# Reading a nanobody interface with CutA

The target is CutA, a divalent-cation tolerance protein from Neomegalonema.

Target sequence: MSAEDQDSETRAVAVLVSAPSRAEARRLARLLLEQGLAACVQLSPIDSLYLWKDAIQEDEEILMIVKTRAALFPALEALLRESHGYETPEILALPVSAGSAPYLEWLRASTRDPA

The binder is a nanobody, numbered sequentially along its chain, as is the target.

Starting sequence: EVQLVESGGGLVQAGGSLRLSCAASGFTFSKYAMTWYRQAPGKEREWVAAILSDGTTVYADSVKGRFTISRDNSKNTVYLQMNSLKPEDTAVYYCNVFVWSSEIPGQDYWGQGTQVTVSS

Predicted complex (target, then binder):
């Protein structure tokens, strides 16, 4: 196991996920937390503008900011795809370049070890 | 000590049904999601279904409409009703819980598994 593999197991990410409603966002957040795939999920209402079918679309959505470990991203993405009543078009992991030591320790302790 | 004990596996013909049970102890059962996984020979362990603390259920696409997960908090037991079984469902089925507290880092716990074999 290389040093880079060890870094991936402990490295934090913030995962951006958009949901069509607060109810759906809350359902997915509870799923991720109870499955140990996230330590924290923050929800914020957003307006989304994007190109689709030759036009600019505009939707009201909920942005989910999911705090977890990089090594858990594949399981997190798979679970989101398997969830009923939801299809997430946006699932983007942003690496955390730095964080306070107590928060990062709590994040690691609050998530499952990668398979 | 957290313990999970699966039962109810066996040999069944394609199209048949089985009901798996997982008896849990050593933690506050009603507080946590319970999950079923399965592992076929030579394959990675596959997530199958979960039931959250509030009773919300989620299924893998491969079993949706055929399997039903349920829980009985009074018996500390989670169930997996498997209908319309296919040879592809042949696997060892595992019960799982992820438990954490403010004093102990989160930990996965697994049962020993129960074999389900579906013959054509």
């Amino acid at each position: 196991m290389s040093a880079e593999d060890q870094d991936s197991e402990t490295r934090a990410v913030a995962v951006l996920v958009s949901a069509p409603s607060r109810a759906e966002a809350r359902r997915l957040a509870r799923l991720l937390l109870e499955q140990g795939l996230a330590a924290c999920v923050q929800l914020s209402p957003i307006d989304s503008l994007y190109l689709w079918k030759d036009a600019i679309q505009e939707d009201e959505e909920i942005l989910m900011i999911v705090k977890t470990r990089a090594a858990l991203f594949p399981a997190l993405e798979a679970l989101l795809r398997e969830s009923h009543g939801y299809e997430t078009p946006e699932i983007l992991a942003l690496p955390v370049s730095a964080g306070s030591a107590p928060y990062l320790e709590w994040l690691r302790a609050s998530t499952r070890d990668p398979a | 000590e957290v313990q999970l004990v699966e039962s109810g596996g066996g040999l069944v013909q394609a199209g048949g049904s089985l009901r798996l049970s997982c008896a849990a102890s050593g933690f506050t059962f009603s507080k946590y999601a319970m999950t079923w996984y399965r592992q076929a020979p030579g394959k990675e362990r596959e997530w199958v279904a979960a039931i959250l603390s509030d009773g919300t259920t989620v299924y893998a696409d491969s079993v949706k409409g055929r399997f039903t997960i349920s829980r009985d908090n009074s018996k500390n037991t989670v169930y997996l009703q498997m209908n319309s079984l296919k040879p592809e469902d042949t696997a060892v089925y595992y019960c799982n819980v992820f438990v954490w507290s403010s004093e102990i880092p989160g930990q996965d716990y697994w049962g020993q598994g129960t074999q389900v074999t579906v013959s054509s």

The site on CutA includes a helical stretch from Arg27 to Gln35, the adjoining Gly36, Ala38 and Ala39, a helical patch of Leu79, Glu82 and Ser83, and the segment from Ala109 to Asp113. All structures and binding outcomes here are computed, with no experimental affinities behind them.

Each mutant is made from the current lead, initially the starting design, and compared with it. Substitutions are always in the binder.

## L52E

As far as binding CutA goes, L52E is predicted to be highly detrimental. Leu52 in CDR2 rests against the target's Arg30, Leu31 and Glu34, whereas the mutant has no reliable bound structure. Glutamate could in principle pair with Arg30, but it probably sacrifices nonpolar packing and brings negative charge too near Glu34.

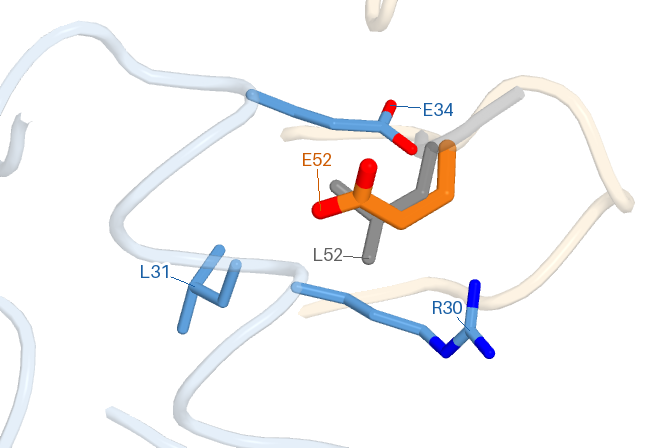
L52E is overlaid on the earlier pose near Arg30, Leu31 and Glu34, with the old side chain gray, the new one orange and target residues blue. Dashes in these pictures mark polar contacts in a single prediction; the text follows the consensus of the predictions, so the two can differ.

## A50N and S53E

Under A50N and S53E, the predicted interface becomes much weaker. In CDR2, Ala50 only grazes the target's Gln35, while Ser53 hydrogen-bonds to the target's Glu34 through backbone and side chain. The mutant finds no convincing placement. Repulsion between the glutamates is plausible, but the substitutions are not tested separately.

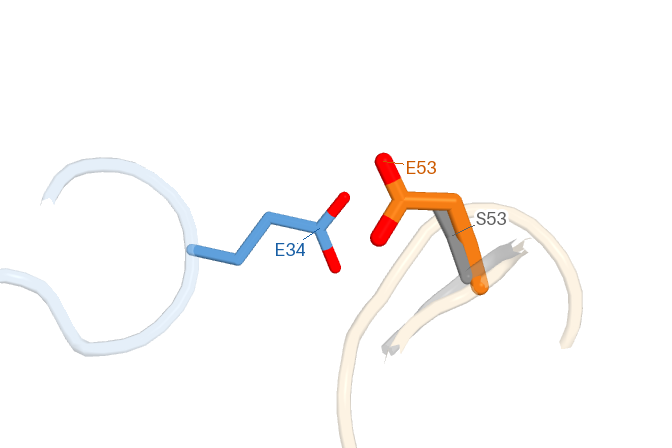
S53E is overlaid on the earlier pose beside the target's Glu34.

## D108A

For predicted binding, D108A is very harmful. Asp108 in CDR3 lies against the target's Arg112 and forms a salt bridge with it. Alanine cannot supply that charge, which may explain why no dependable complex emerges.

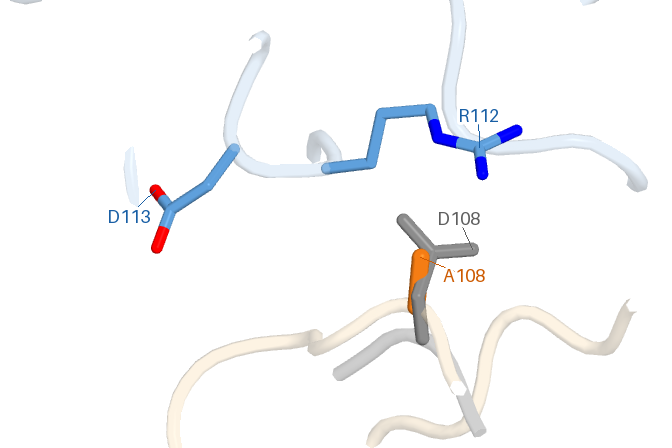
D108A is shown with the target's Arg112 and Asp113.

## D108S

D108S is also expected to be strongly detrimental, and its binding mode is uncertain. Serine is small and can hydrogen-bond, but polarity alone apparently cannot replace the salt bridge to the target's Arg112.

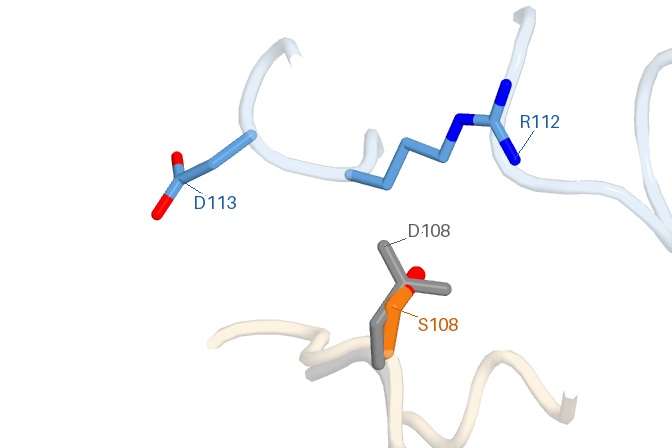
D108S appears beside the target's Arg112 and Asp113.

## F98L

Under F98L, the modelled interface becomes far weaker. Phe98 in CDR3 nestles against the target's Gly36, Ser110, Thr111 and Arg112, and leucine yields no reliable arrangement. Although still hydrophobic, a smaller, branched side chain probably cannot cover this surface as a flat ring does.

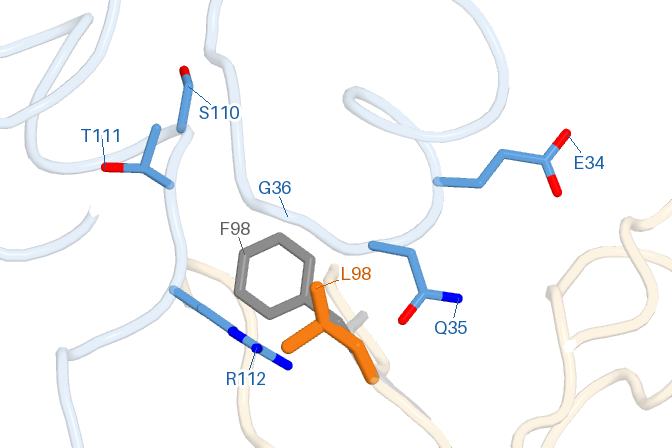
F98L is shown among the target's Glu34 to Gly36 and Ser110 to Arg112.

## F98Y

For binding to CutA, F98Y is predicted to be very harmful. Tyrosine keeps the ring and adds only a hydroxyl, yet the complex becomes uncertain. The space between the target's Gly36 and Ser110 to Arg112 may offer that hydroxyl neither room nor a partner.

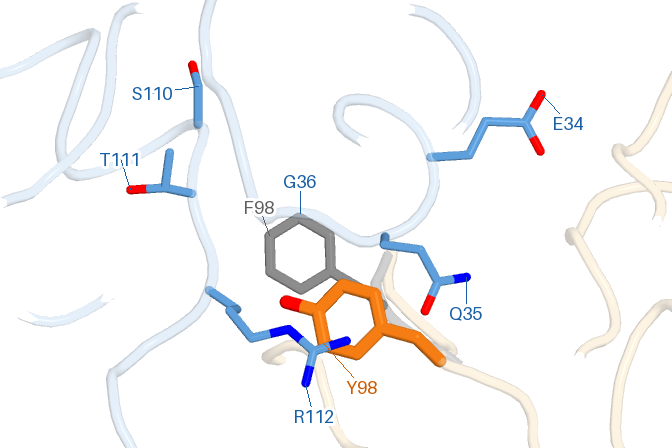
F98Y is drawn with the target's Glu34 to Gly36 and Ser110 to Arg112.

## D108K

As far as computed binding goes, D108K is severely detrimental. The salt-bridge partner of the target's Arg112 becomes a positive charge likely to repel it, and no trustworthy placement results. Since neutral replacements also fare badly, losing the acid may be explanation enough.

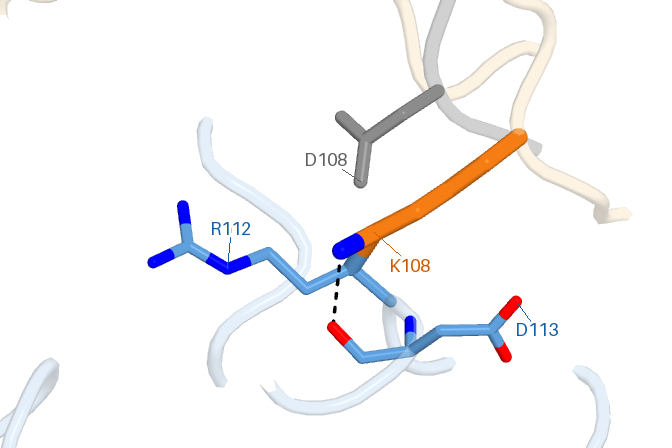
D108K is shown near the target's Arg112 and Asp113.

## T56D and W100R

Under T56D and W100R, the predicted interface becomes stronger. Position 56 in CDR2 only brushes the target's Arg27, before and after. Trp100 in CDR3 has no consistent contact, but Arg100 leans on the target's Ser110 and hydrogen-bonds to the backbone of Leu33, Ala38 and Ser110. Meanwhile, the binder's Ala33 loses its backbone hydrogen bond to Glu34.

Arginine is long and rich in hydrogen-bond donors, which suits exposed backbone carbonyls. That suggests a source for the gain, although neither substitution is isolated. Both pass into the current lead.

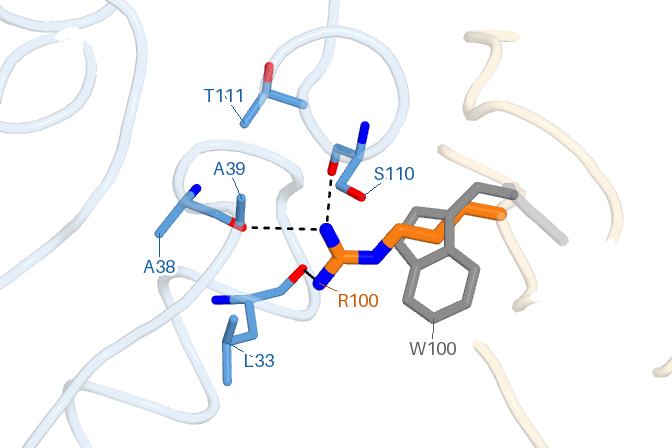
W100R is shown with the target's Leu33, Ala38, Ala39, Ser110 and Thr111.

## D56E and F98N

For predicted binding, D56E with F98N is very harmful, leaving no credible complex. D56E lengthens an acid that scarcely reaches the target's Arg27, while F98N replaces the ring beside Gly36 and Ser110 to Arg112 with a small amide. Earlier results make the lost ring the likelier cause, without proving it.

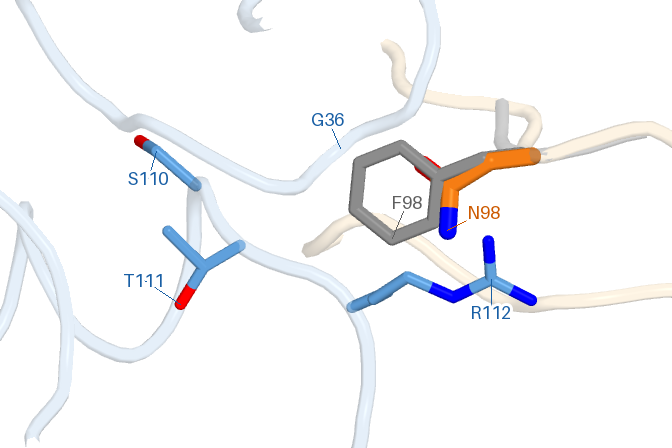
F98N appears with the target's Gly36, Ser110, Thr111 and Arg112.

## S102E

As far as binding goes, S102E is predicted to be roughly neutral. Neither serine nor glutamate at this CDR3 position keeps contact with CutA, so the added charge presumably has little to act on. The current lead retains Ser102.

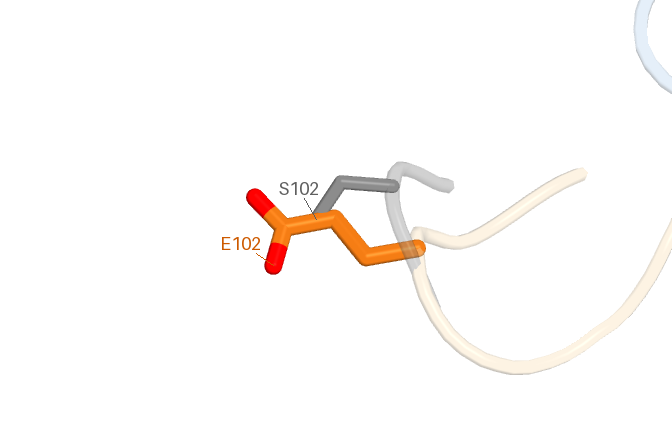
S102E is shown with no target residue close enough to draw.

## Y32R and A33N

Under Y32R and A33N, the computed interface becomes much weaker. In CDR1, Tyr32 skims the target's Glu34 and Ala33 sits against it. Arginine might seem a natural partner for Glu34, but the mutant has no reliable docking position. Asparagine may crowd the space that alanine fills, though either substitution could be responsible.

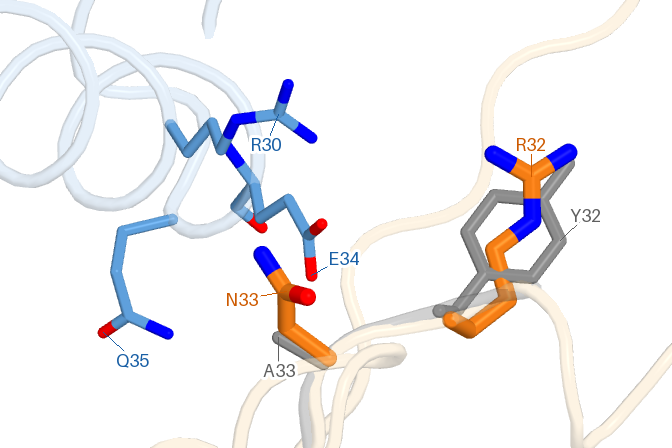
Y32R and A33N are overlaid on the earlier pose near the target's Arg30, Glu34 and Gln35.

## V58F

For binding to CutA, V58F is predicted to be beneficial. Val58 in CDR2 contacts only the target's Leu31, whereas phenylalanine also reaches Arg27 and Ser83. Elsewhere, the binder's Asp56 gains a salt bridge to Arg27, its Asp61 settles against Glu82, and its Ala33 recovers the backbone hydrogen bond to Glu34.

The larger ring probably fills space that valine leaves open and helps seat its neighbors. This mutant becomes the current lead.

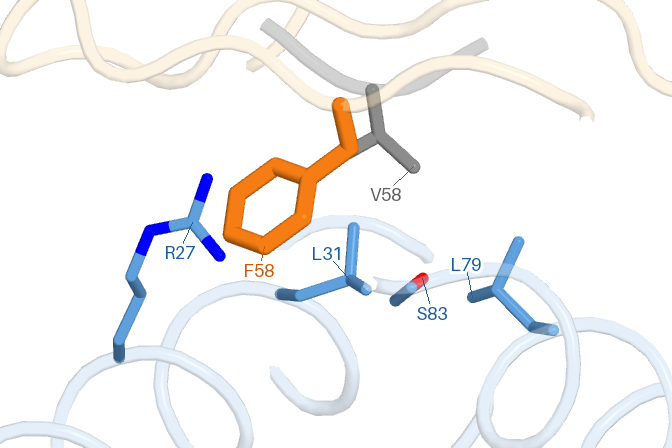
V58F is shown with the target's Arg27, Leu31, Leu79 and Ser83.

## D108Y

D108Y is predicted to be strongly detrimental. Tyrosine still lies against the target's Arg112, but the salt bridge is gone. The binder also loses hydrogen bonds from Trp47 to Gln35 and from Arg100 to the Leu33 backbone. Like the other replacements here, it suggests that Arg112 needs a negatively charged partner.

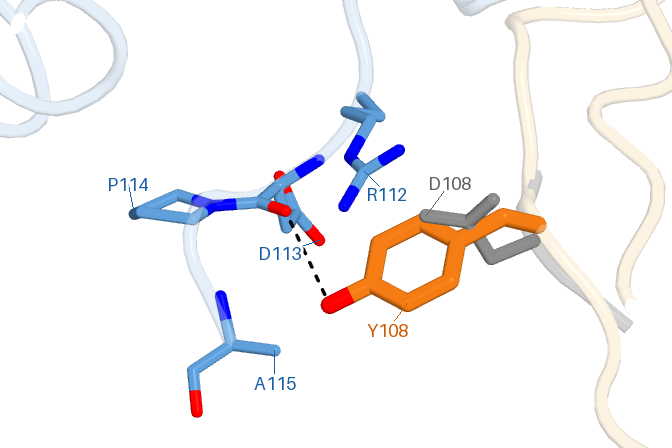
D108Y is drawn beside the target's Arg112, Asp113, Pro114 and Ala115.

## K31N

Under K31N, the predicted interface becomes stronger. Neither lysine nor asparagine at this CDR1 position makes a lasting contact with CutA, so the contacts do not explain the gain. Asn31 joins the current lead.

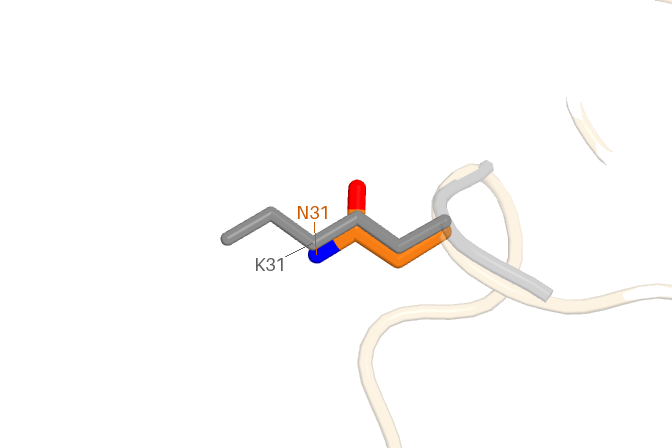
K31N is shown with no target residue within drawing range.

## F98E

For modelled binding, F98E is very harmful. Glutamate might be expected to attract the target's Arg112, but no convincing complex forms. As with the other variants here, losing phenylalanine's close fit against Gly36 and Ser110 to Arg112 is the likely problem.

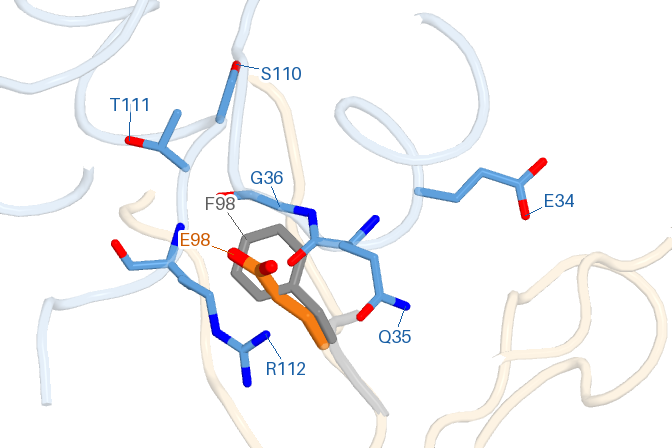
F98E is overlaid on the earlier pose among the target's Glu34 to Gly36 and Ser110 to Arg112.

## Y32F

As far as predicted binding goes, Y32F is about neutral. Either ring makes only glancing contact with the target's Glu34, suggesting that the hydroxyl contributes little. The current lead keeps Tyr32.

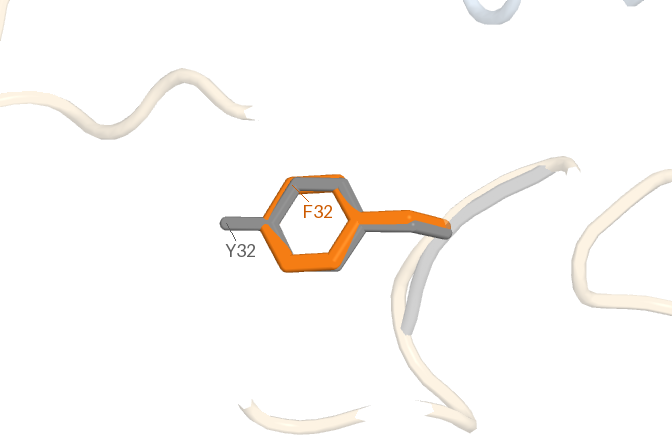
Y32F is shown without target residues, as none is near enough to draw.

## L52S and F98R

Under L52S and F98R, the computed interface becomes far weaker, with no dependable bound structure. Serine gives up leucine's bulk against the target's Arg30, Leu31 and Glu34. Arginine replaces the phenyl ring and puts positive charge near the target's Arg112. Both positions are sensitive to single substitutions, so either or both may be responsible.

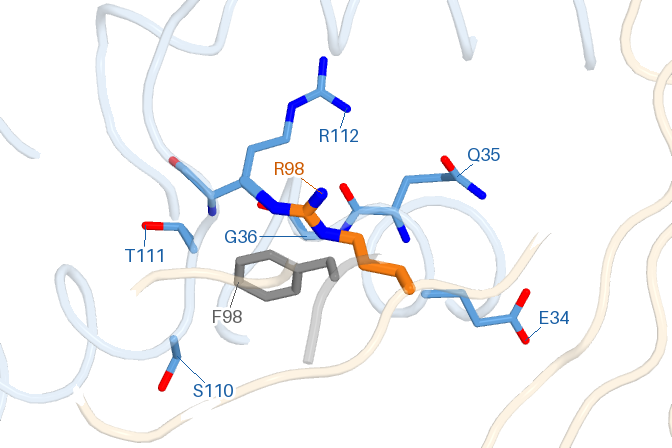
F98R is shown with the target's Glu34 to Gly36 and Ser110 to Arg112.

## The resulting design

The best design carries K31N, T56D, V58F and W100R. It is predicted to bind far better than the starting nanobody, and its interface is modelled with confidence.

Final sequence: EVQLVESGGGLVQAGGSLRLSCAASGFTFSNYAMTWYRQAPGKEREWVAAILSDGDTFYADSVKGRFTISRDNSKNTVYLQMNSLKPEDTAVYYCNVFVRSSEIPGQDYWGQGTQVTVSS

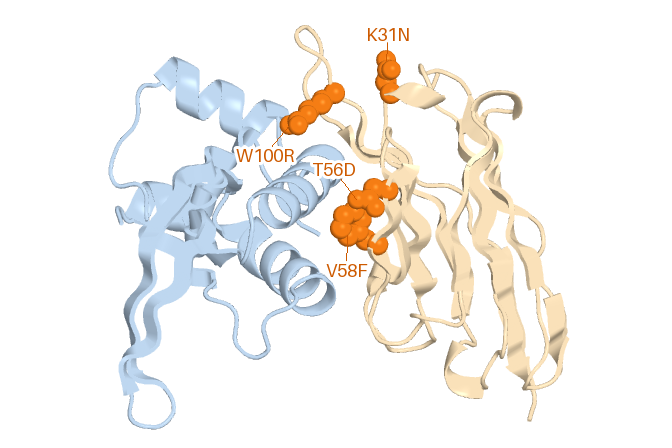
The whole complex shows CutA in pale blue and the binder in pale orange, with side chains that differ from the start as orange spheres.

## What CutA asks of a binder

The predictions favor a CDR3 that engages the segment around the target's Arg112. Phe98 supplies a closely fitting, unsubstituted ring, and Asp108 supplies negative charge. The binder's Tyr37 and Asn96 add hydrogen bonds to Arg112. Arg100, introduced together with Asp56, donates hydrogen bonds to the target backbone at Leu33 and Ser110.

Along the target's Arg27 to Gln35 helix, the models favor hydrophobic bulk from Leu52 and Phe58 against Leu31, with Asp54 and Asp56 pairing with Arg30 and Arg27. The binder's small Ala33 and Ser53 fit against Glu34, while its Thr35 and Trp47 hydrogen-bond to Gln35.

The predictions argue against replacing Phe98, even conservatively, removing the charge at position 108, or making position 52 polar. Larger side chains at positions 33 and 53 also look risky, though that evidence comes only from double mutants. Away from the contacts, Asn31 is favored for reasons the structure leaves unexplained.